User: The target is Selenoprotein O: MGAKLGLFNEEEQDEALIYELLDLMEKYRADYTNTFRALTINKLENMALFESNEFQEWDGKWQARLNHQKQSKTEVLQLMKVSNPSVIPRNHRVEEALEAAEKGDLSVMEKLLKVLADPYAYVPEQEDYCSLPEPTDRPYRTFCGT

The starting antibody Fv, numbered sequentially along each chain: VH: EVQLQQSGPELVKPGASVKMSCKASGYNFEKSNLHWVKQKPGQGLEWIGYISLYNDEIKYNEKFKGKATLTSDKSSSTAYMELSSLTSEDSAVYYCARLGLFGYWGQGTLVTVSA VL: DIVMTQSPATLSVTPGDRVSLSCRASQSVDNLLHWYRQKSHESPRLLIKYANQLASGIPSRFSGSGSGSDFTLSINSVEPEDVGVYYCQNLNSDRVTFGSGTKLEIK

Folding the sequences together gives this model.
Amino acid sequence: MGAKLGLFNEEEQDEALIYELLDLMEKYRADYTNTFRALTINKLENMALFESNEFQEWDGKWQARLNHQKQSKTEVLQLMKVSNPSVIPRNHRVEEALEAAEKGDLSVMEKLLKVLADPYAYVPEQEDYCSLPEPTDRPYRTFCGT
Amino acid sequence: EVQLQQSGPELVKPGASVKMSCKASGYNFEKSNLHWVKQKPGQGLEWIGYISLYNDEIKYNEKFKGKATLTSDKSSSTAYMELSSLTSEDSAVYYCARLGLFGYWGQGTLVTVSA
Amino acid sequence: DIVMTQSPATLSVTPGDRVSLSCRASQSVDNLLHWYRQKSHESPRLLIKYANQLASGIPSRFSGSGSGSDFTLSINSVEPEDVGVYYCQNLNSDRVTFGSGTKLEIK
């Protein structure tokens, strides 16, 4: 869990820092993967969590903790990129790909598979696949074969 | 582009009320907090409060409780601030802003309370 | 409540000078201290976040230092475009507080 925040060497306050973030993520119903992706690439936008004063207080503690350790911003970024996937398989996108294939358009599935080939790549093509389902989407189904 | 477009200047009488607007574009208004800040001519910045468009939470600087009322219309991406019981001390420019990490400010609304 | 006092109130300088602006909080704000510049007839613009982190698009001649209750904004080599009023700002879960401001002028 510390690696997802770029923390090297355990320090006494690290556990509290981690749990504070998880509590805020629950309060603001923040998507787990998208939250850590945003922290990794420093694009803190389009989420209620990042707009909150509570998060900004937490972020200050996180920045202070990062300044306390010896590692550079580059080392922190690298640790976070290997610890936090940029994208994960999402059922609504898998369902979109299957529906398009049913209509004879395989390009949607091919693009999805290409994007998921390296979930830790952090390439621009992966950004579209971070989106969350609309509240009125069809019931959840796993992409589970035979 | 993120934009916060505020309503035009107001000239008002003492004891009256004024309601100003802040229209947002270029970002997800419904997942944001919007702050209001007062600046009297030639003076510094004073925080009034914020409204959370995500959960409708409102917090006020104690100094402005009873003076300022924050509301919003999510369908038009517009936030409002109403100032009541106006006095000369309320003559100022009023900004709406996304503070902290974002740093985006509206252009300000000048309120002048007549003598 | 937290009170943030900036000094000097006005600072007159020559282009190329190195300058330092001070912000003192009445109690510790840890690193939750941000710096803004407001040019004449403009809205404030974020310069520094968390005491020492340069905001996006801000020239490298700006820097910040300090923690707790004493903070400094430094401009390595002042340019004519740096004229304006500089504010420090604290933000926490309950409120936002601005400092008193420092007006930077060119001689």

Advisor: All structures and binding effects here are inferred by computation, not observed in experiments.

User: Light N31 rests against target G60 and hydrogen-bonds to its backbone. Does light N31A reduce the binder's affinity?

Advisor: No, it raises the predicted affinity and becomes the running best. Alanine bonds to target G60 backbone to backbone and nestles against target G60, Q63 and A64. A compact methyl group probably suits this close approach to the helix.

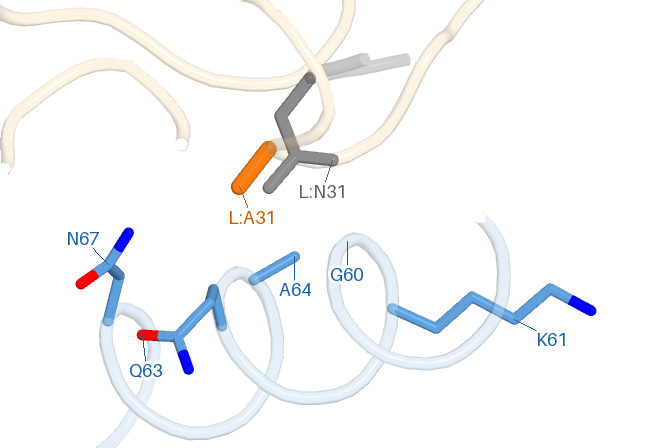
Light N31A near target G60, Q63 and A64, with the old side chain gray, the new one orange and target residues blue. Dashes in these pictures mark polar contacts in a single prediction; the description keeps to bonds found in a majority of the models.

User: Heavy S32 lies against target E51. After heavy S32D, does the binder bind more or less avidly?

Advisor: Far less avidly, the predictions suggest. No reliable pose emerges, but a carboxylate here would plausibly repel target E51.

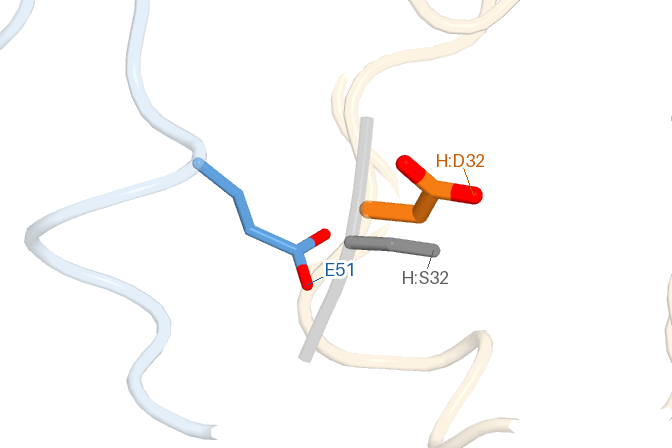
Heavy S32D beside target E51.

User: Light S93 hydrogen-bonds through its backbone to target E57. Tell me whether light S93K affects binding.

Advisor: It doesn't appear to in the predictions. Lysine keeps the same bond, presumably because a backbone contact asks little of the side chain. Serine stays.

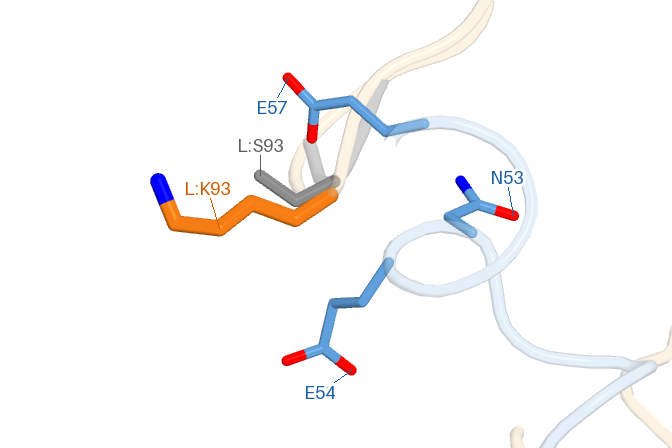
Light S93K near target N53, E54 and E57.

User: Heavy S32 contacts target E51, heavy F102 grazes target L44, and light S93 bonds to target E57. Is the heavy S32R + heavy F102I + light S93E variant going to bind worse?

Advisor: Yes, far worse by prediction, with no dependable pose. Arginine may crowd the serine's site, and glutamate may repel target E57, but the effects cannot be separated.

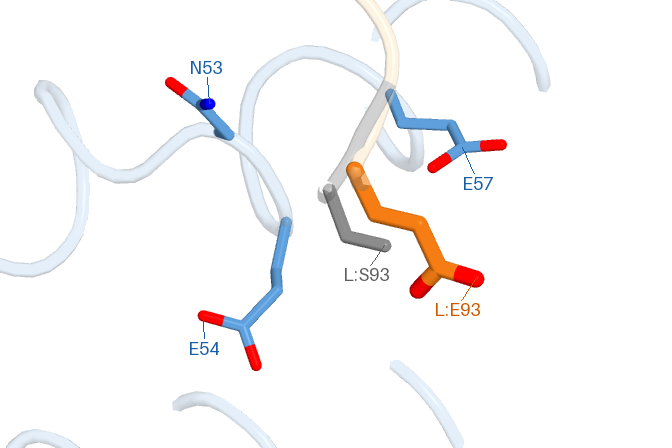
Light S93E near target N53, E54 and E57.

User: Heavy R98 forms a salt bridge with target E51, and light A31 sits against target G60, Q63 and A64. Following heavy R98Q + light A31T, how does the binder compare with the running best?

Advisor: It is predicted to bind far worse, and its placement is uncertain. Glutamine lacks the bridge's charge, and branched threonine may fit poorly against the helix; either could contribute.

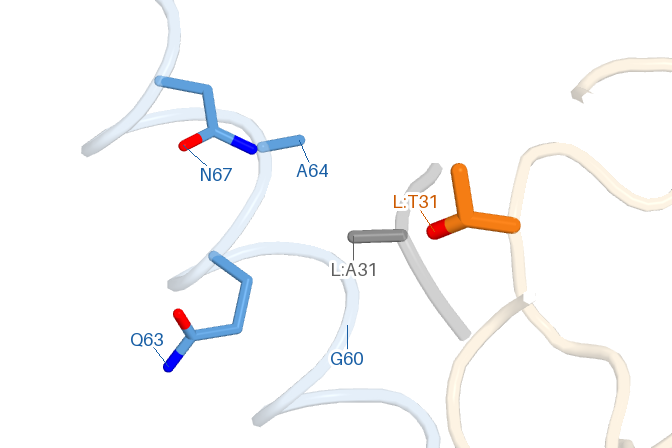
Light A31T near target G60, Q63 and A64.

User: Heavy K31 touches target M47 and A48, while heavy S32 and R98 meet target E51. Does heavy K31L + S32R + R98H reduce affinity?

Advisor: Yes, it reduces the computed affinity. The binder shifts: heavy L31 touches target A48, E51 and S52 and bonds to the backbone of target N53, while heavy Y54 leaves target Y28 and A48. Heavy R32 bonds to the backbone of target E51, and heavy H98 has no stable contact. The new bonds apparently cannot replace the lost salt bridge and packing.

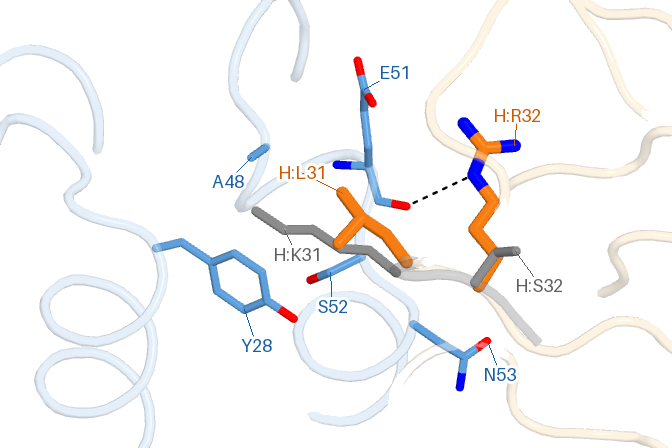
Heavy K31L + S32R near target A48, E51 and N53, with the old binder overlaid on the new pose.

User: Light N52 only brushes target N67 and K73. After light N52G, is binding more or less avid?

Advisor: Less avid, it seems from the modelling. Glycine makes no lasting contact. Those faint contacts may matter, or glycine may loosen CDR-L2.

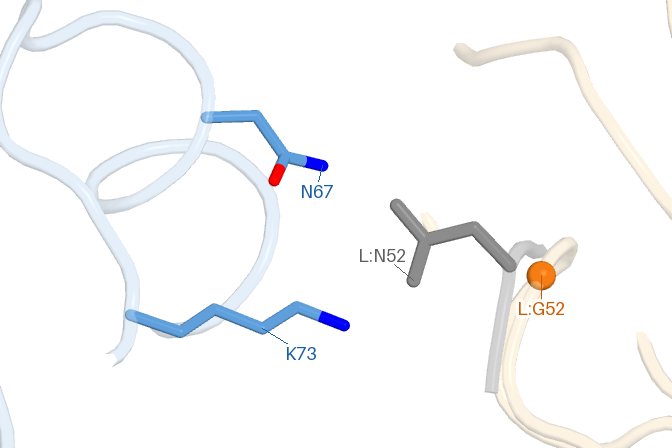
Light N52G near target N67 and K73.

User: Heavy L101 touches target L44, light A31 meets target G60, Q63 and A64, and light L91 rests on target N53 and Q56. Tell me whether heavy L101P + light A31L + light L91P affects binding.

Advisor: It seems to: predicted binding weakens greatly, leaving no credible pose. The prolines may distort both CDR3 loops, and leucine may be too bulky for the alanine's site.

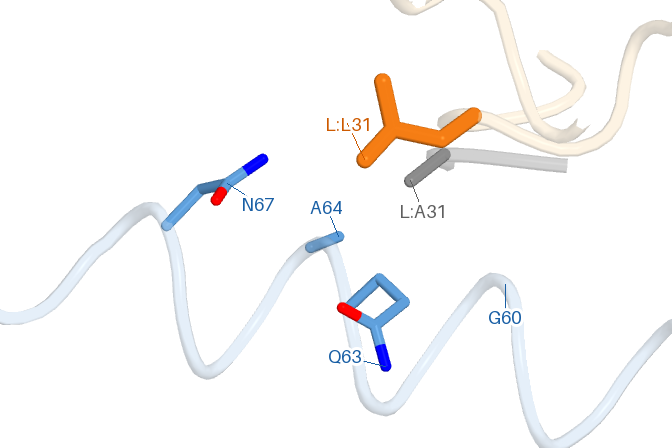
Light A31L near target G60, Q63 and A64.

User: Light S93 still has its backbone bond to target E57. Is the light S93R variant going to bind worse?

Advisor: No, about equally by prediction, so serine stays. Arginine forms salt bridges with target E20, E54 and E57, but heavy E57 also comes close to target E54. That repulsion, or the cost of stripping water from charges, may cancel the gain.

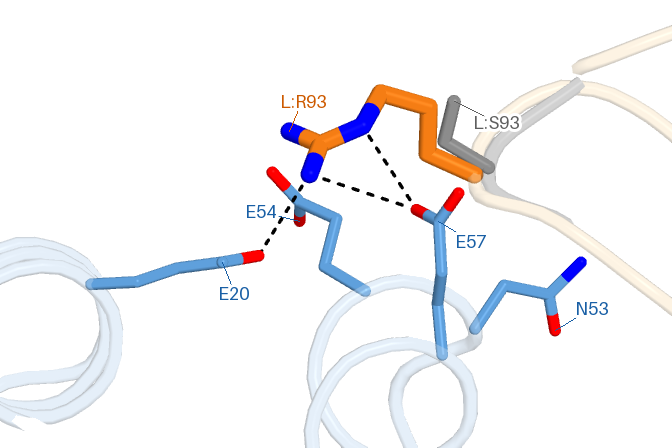
Light S93R near target E20, E54 and E57.

User: Heavy R98 pairs with target E51. Following heavy R98L alone, how does the binder compare with the running best?

Advisor: It is expected to bind worse. Leucine finds no steady partner, and heavy S32 also loses target E51. New hydrogen bonds to target N46 and Q56 elsewhere do not appear to compensate, which suggests the charge pair matters.

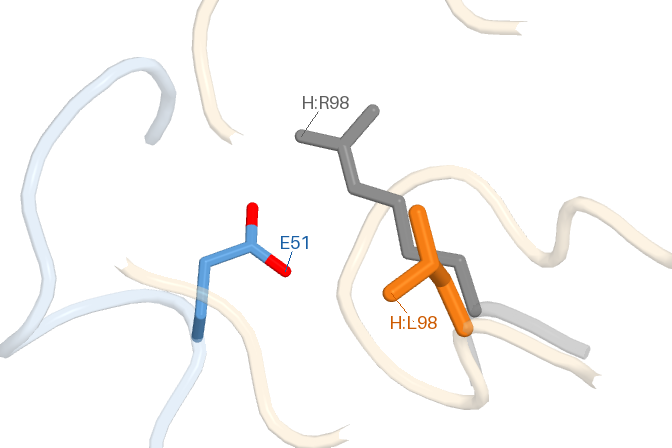
Heavy R98L beside target E51.

User: In CDR-H3, heavy G100 grazes target Q56 and heavy L101 leans on target L44. Does heavy G100S + L101T reduce affinity?

Advisor: No, it raises the modelled affinity, and both mutations join the running best. Each new residue only skims target Q56, so the contacts do not explain the gain.

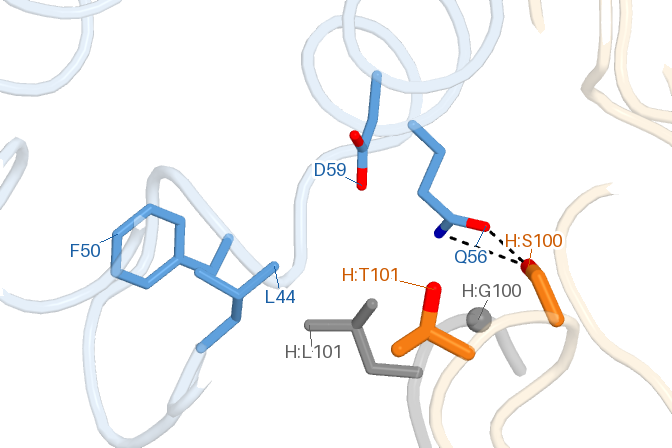
Heavy G100S + L101T near target L44, F50, Q56 and D59.

User: Heavy F102 brushes target L44 and E51, light L91 lies against target N53, Q56 and E57, and light N92 grazes that same E57. After heavy F102N + light L91R + light N92S, is binding more or less avid?

Advisor: Less avid, the predictions suggest. Heavy N102 has no stable contact, light R91 touches and hydrogen-bonds to target Q56, and the backbone of light S92 bonds to target N53. Losing leucine's broader packing may be the cost, though that mutation is not isolated.

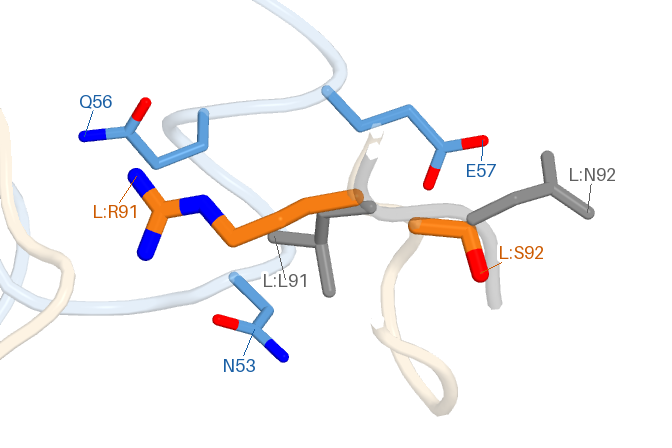
Light L91R + N92S near target N53, Q56 and E57.

User: Heavy S32 touches target E51. Light D94 hydrogen-bonds to target N53 and, through its backbone, to target E57, whose like charge is close by. Tell me whether heavy S32R + light D94E affects binding.

Advisor: It seems to: computed binding weakens sharply, with no trustworthy pose. Every design replacing heavy S32 fares worse, hinting at limited room, although the longer glutamate could also disturb the bond to target N53.

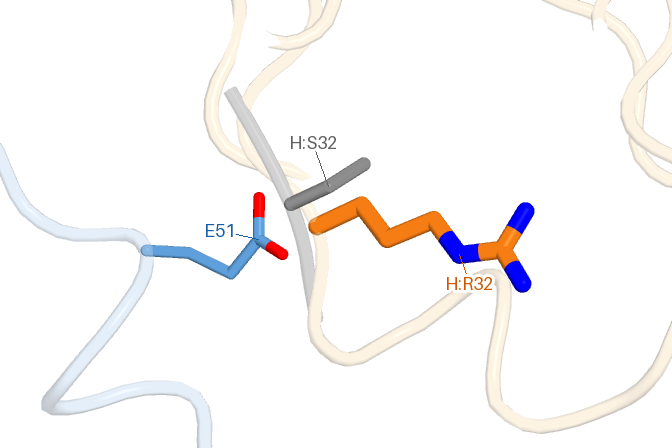
Heavy S32R beside target E51.

User: Heavy Y54 rests on target Y28 and A48, heavy F102 skims target L44 and E51, and light N92 brushes target E57. Is the heavy Y54L + heavy F102N + light N92H variant going to bind worse?

Advisor: No, better by prediction, and all three enter the running best. Leucine keeps the tyrosine's partners, asparagine has no steady contact, and histidine still only brushes target E57. Heavy S100 gains a hydrogen bond to target E51, which may help, but no single mutation can take the credit.

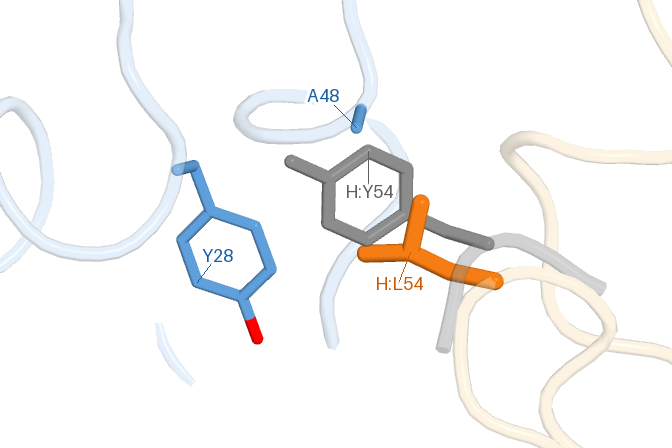
Heavy Y54L near target Y28 and A48.

User: Heavy N33 hydrogen-bonds to target N53, heavy L99 grazes target Q56, and light Q53 hydrogen-bonds to target Q63. Following heavy N33D + heavy L99N + light Q53H, how does the binder compare with the running best?

Advisor: It is predicted to bind far worse and cannot be placed reliably. Both hydrogen bonds may suffer, and aspartate adds negative charge near target E51, but the cause is unresolved.

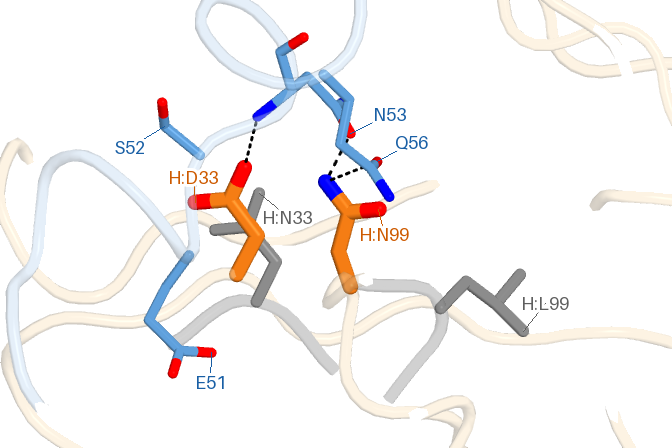
Heavy N33D + L99N near target E51, N53 and Q56.

User: Light A31 bonds to the backbone of target G60 and touches target Q63 and A64. Does light A31G reduce affinity?

Advisor: Yes, it reduces the predicted affinity. The backbone bond survives, but the packing disappears, as do hydrogen bonds from heavy S100 to target E51 and from light N52 to target N67. The methyl group probably helps seat the binder.

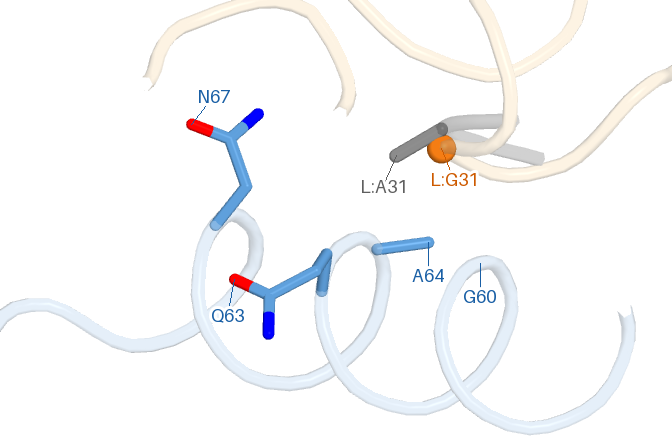
Light A31G near target G60, Q63, A64 and N67.

User: Which design is best overall?

Advisor: It carries heavy Y54L + G100S + L101T + F102N and light N31A + N92H. It is predicted to bind far better than the start, with moderate confidence in the modelled interface.

Its sequence: VH: EVQLQQSGPELVKPGASVKMSCKASGYNFEKSNLHWVKQKPGQGLEWIGYISLLNDEIKYNEKFKGKATLTSDKSSSTAYMELSSLTSEDSAVYYCARLSTNGYWGQGTLVTVSA VL: DIVMTQSPATLSVTPGDRVSLSCRASQSVDALLHWYRQKSHESPRLLIKYANQLASGIPSRFSGSGSGSDFTLSINSVEPEDVGVYYCQNLHSDRVTFGSGTKLEIK

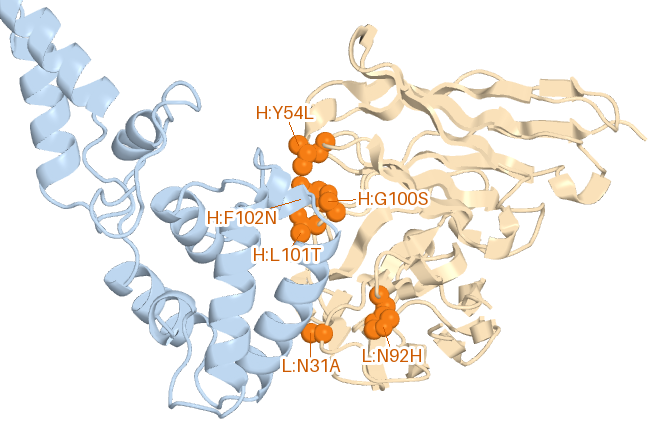
The final complex, with the target pale blue, the binder pale orange and side chains that differ from the start as orange spheres.

User: What does this target want from a binder?

Advisor: Around target E51, the predictions favor a positive partner, heavy R98, with small neutral serines at heavy 32 and 100. Against target G60, Q63 and A64, they favor alanine at light 31 over asparagine or glycine.

The favored design also has hydrophobic packing from heavy L54 on target Y28 and A48, and from light L32 and L91 on target Q56 and E57. Polar side chains supply hydrogen bonds: heavy N33, heavy Y50 and light D94 to target N53, and light Y50, Q53 and N52 to target D59, Q63 and N67 respectively.

The predictions disfavor aspartate at heavy 32, losing heavy R98, and glycine at light 52. Arginine at heavy 32, CDR3 prolines, and threonine or leucine at light 31 look risky, though they appear only alongside other mutations. Positive charge at light 93 brings no clear predicted gain, even when it forms salt bridges.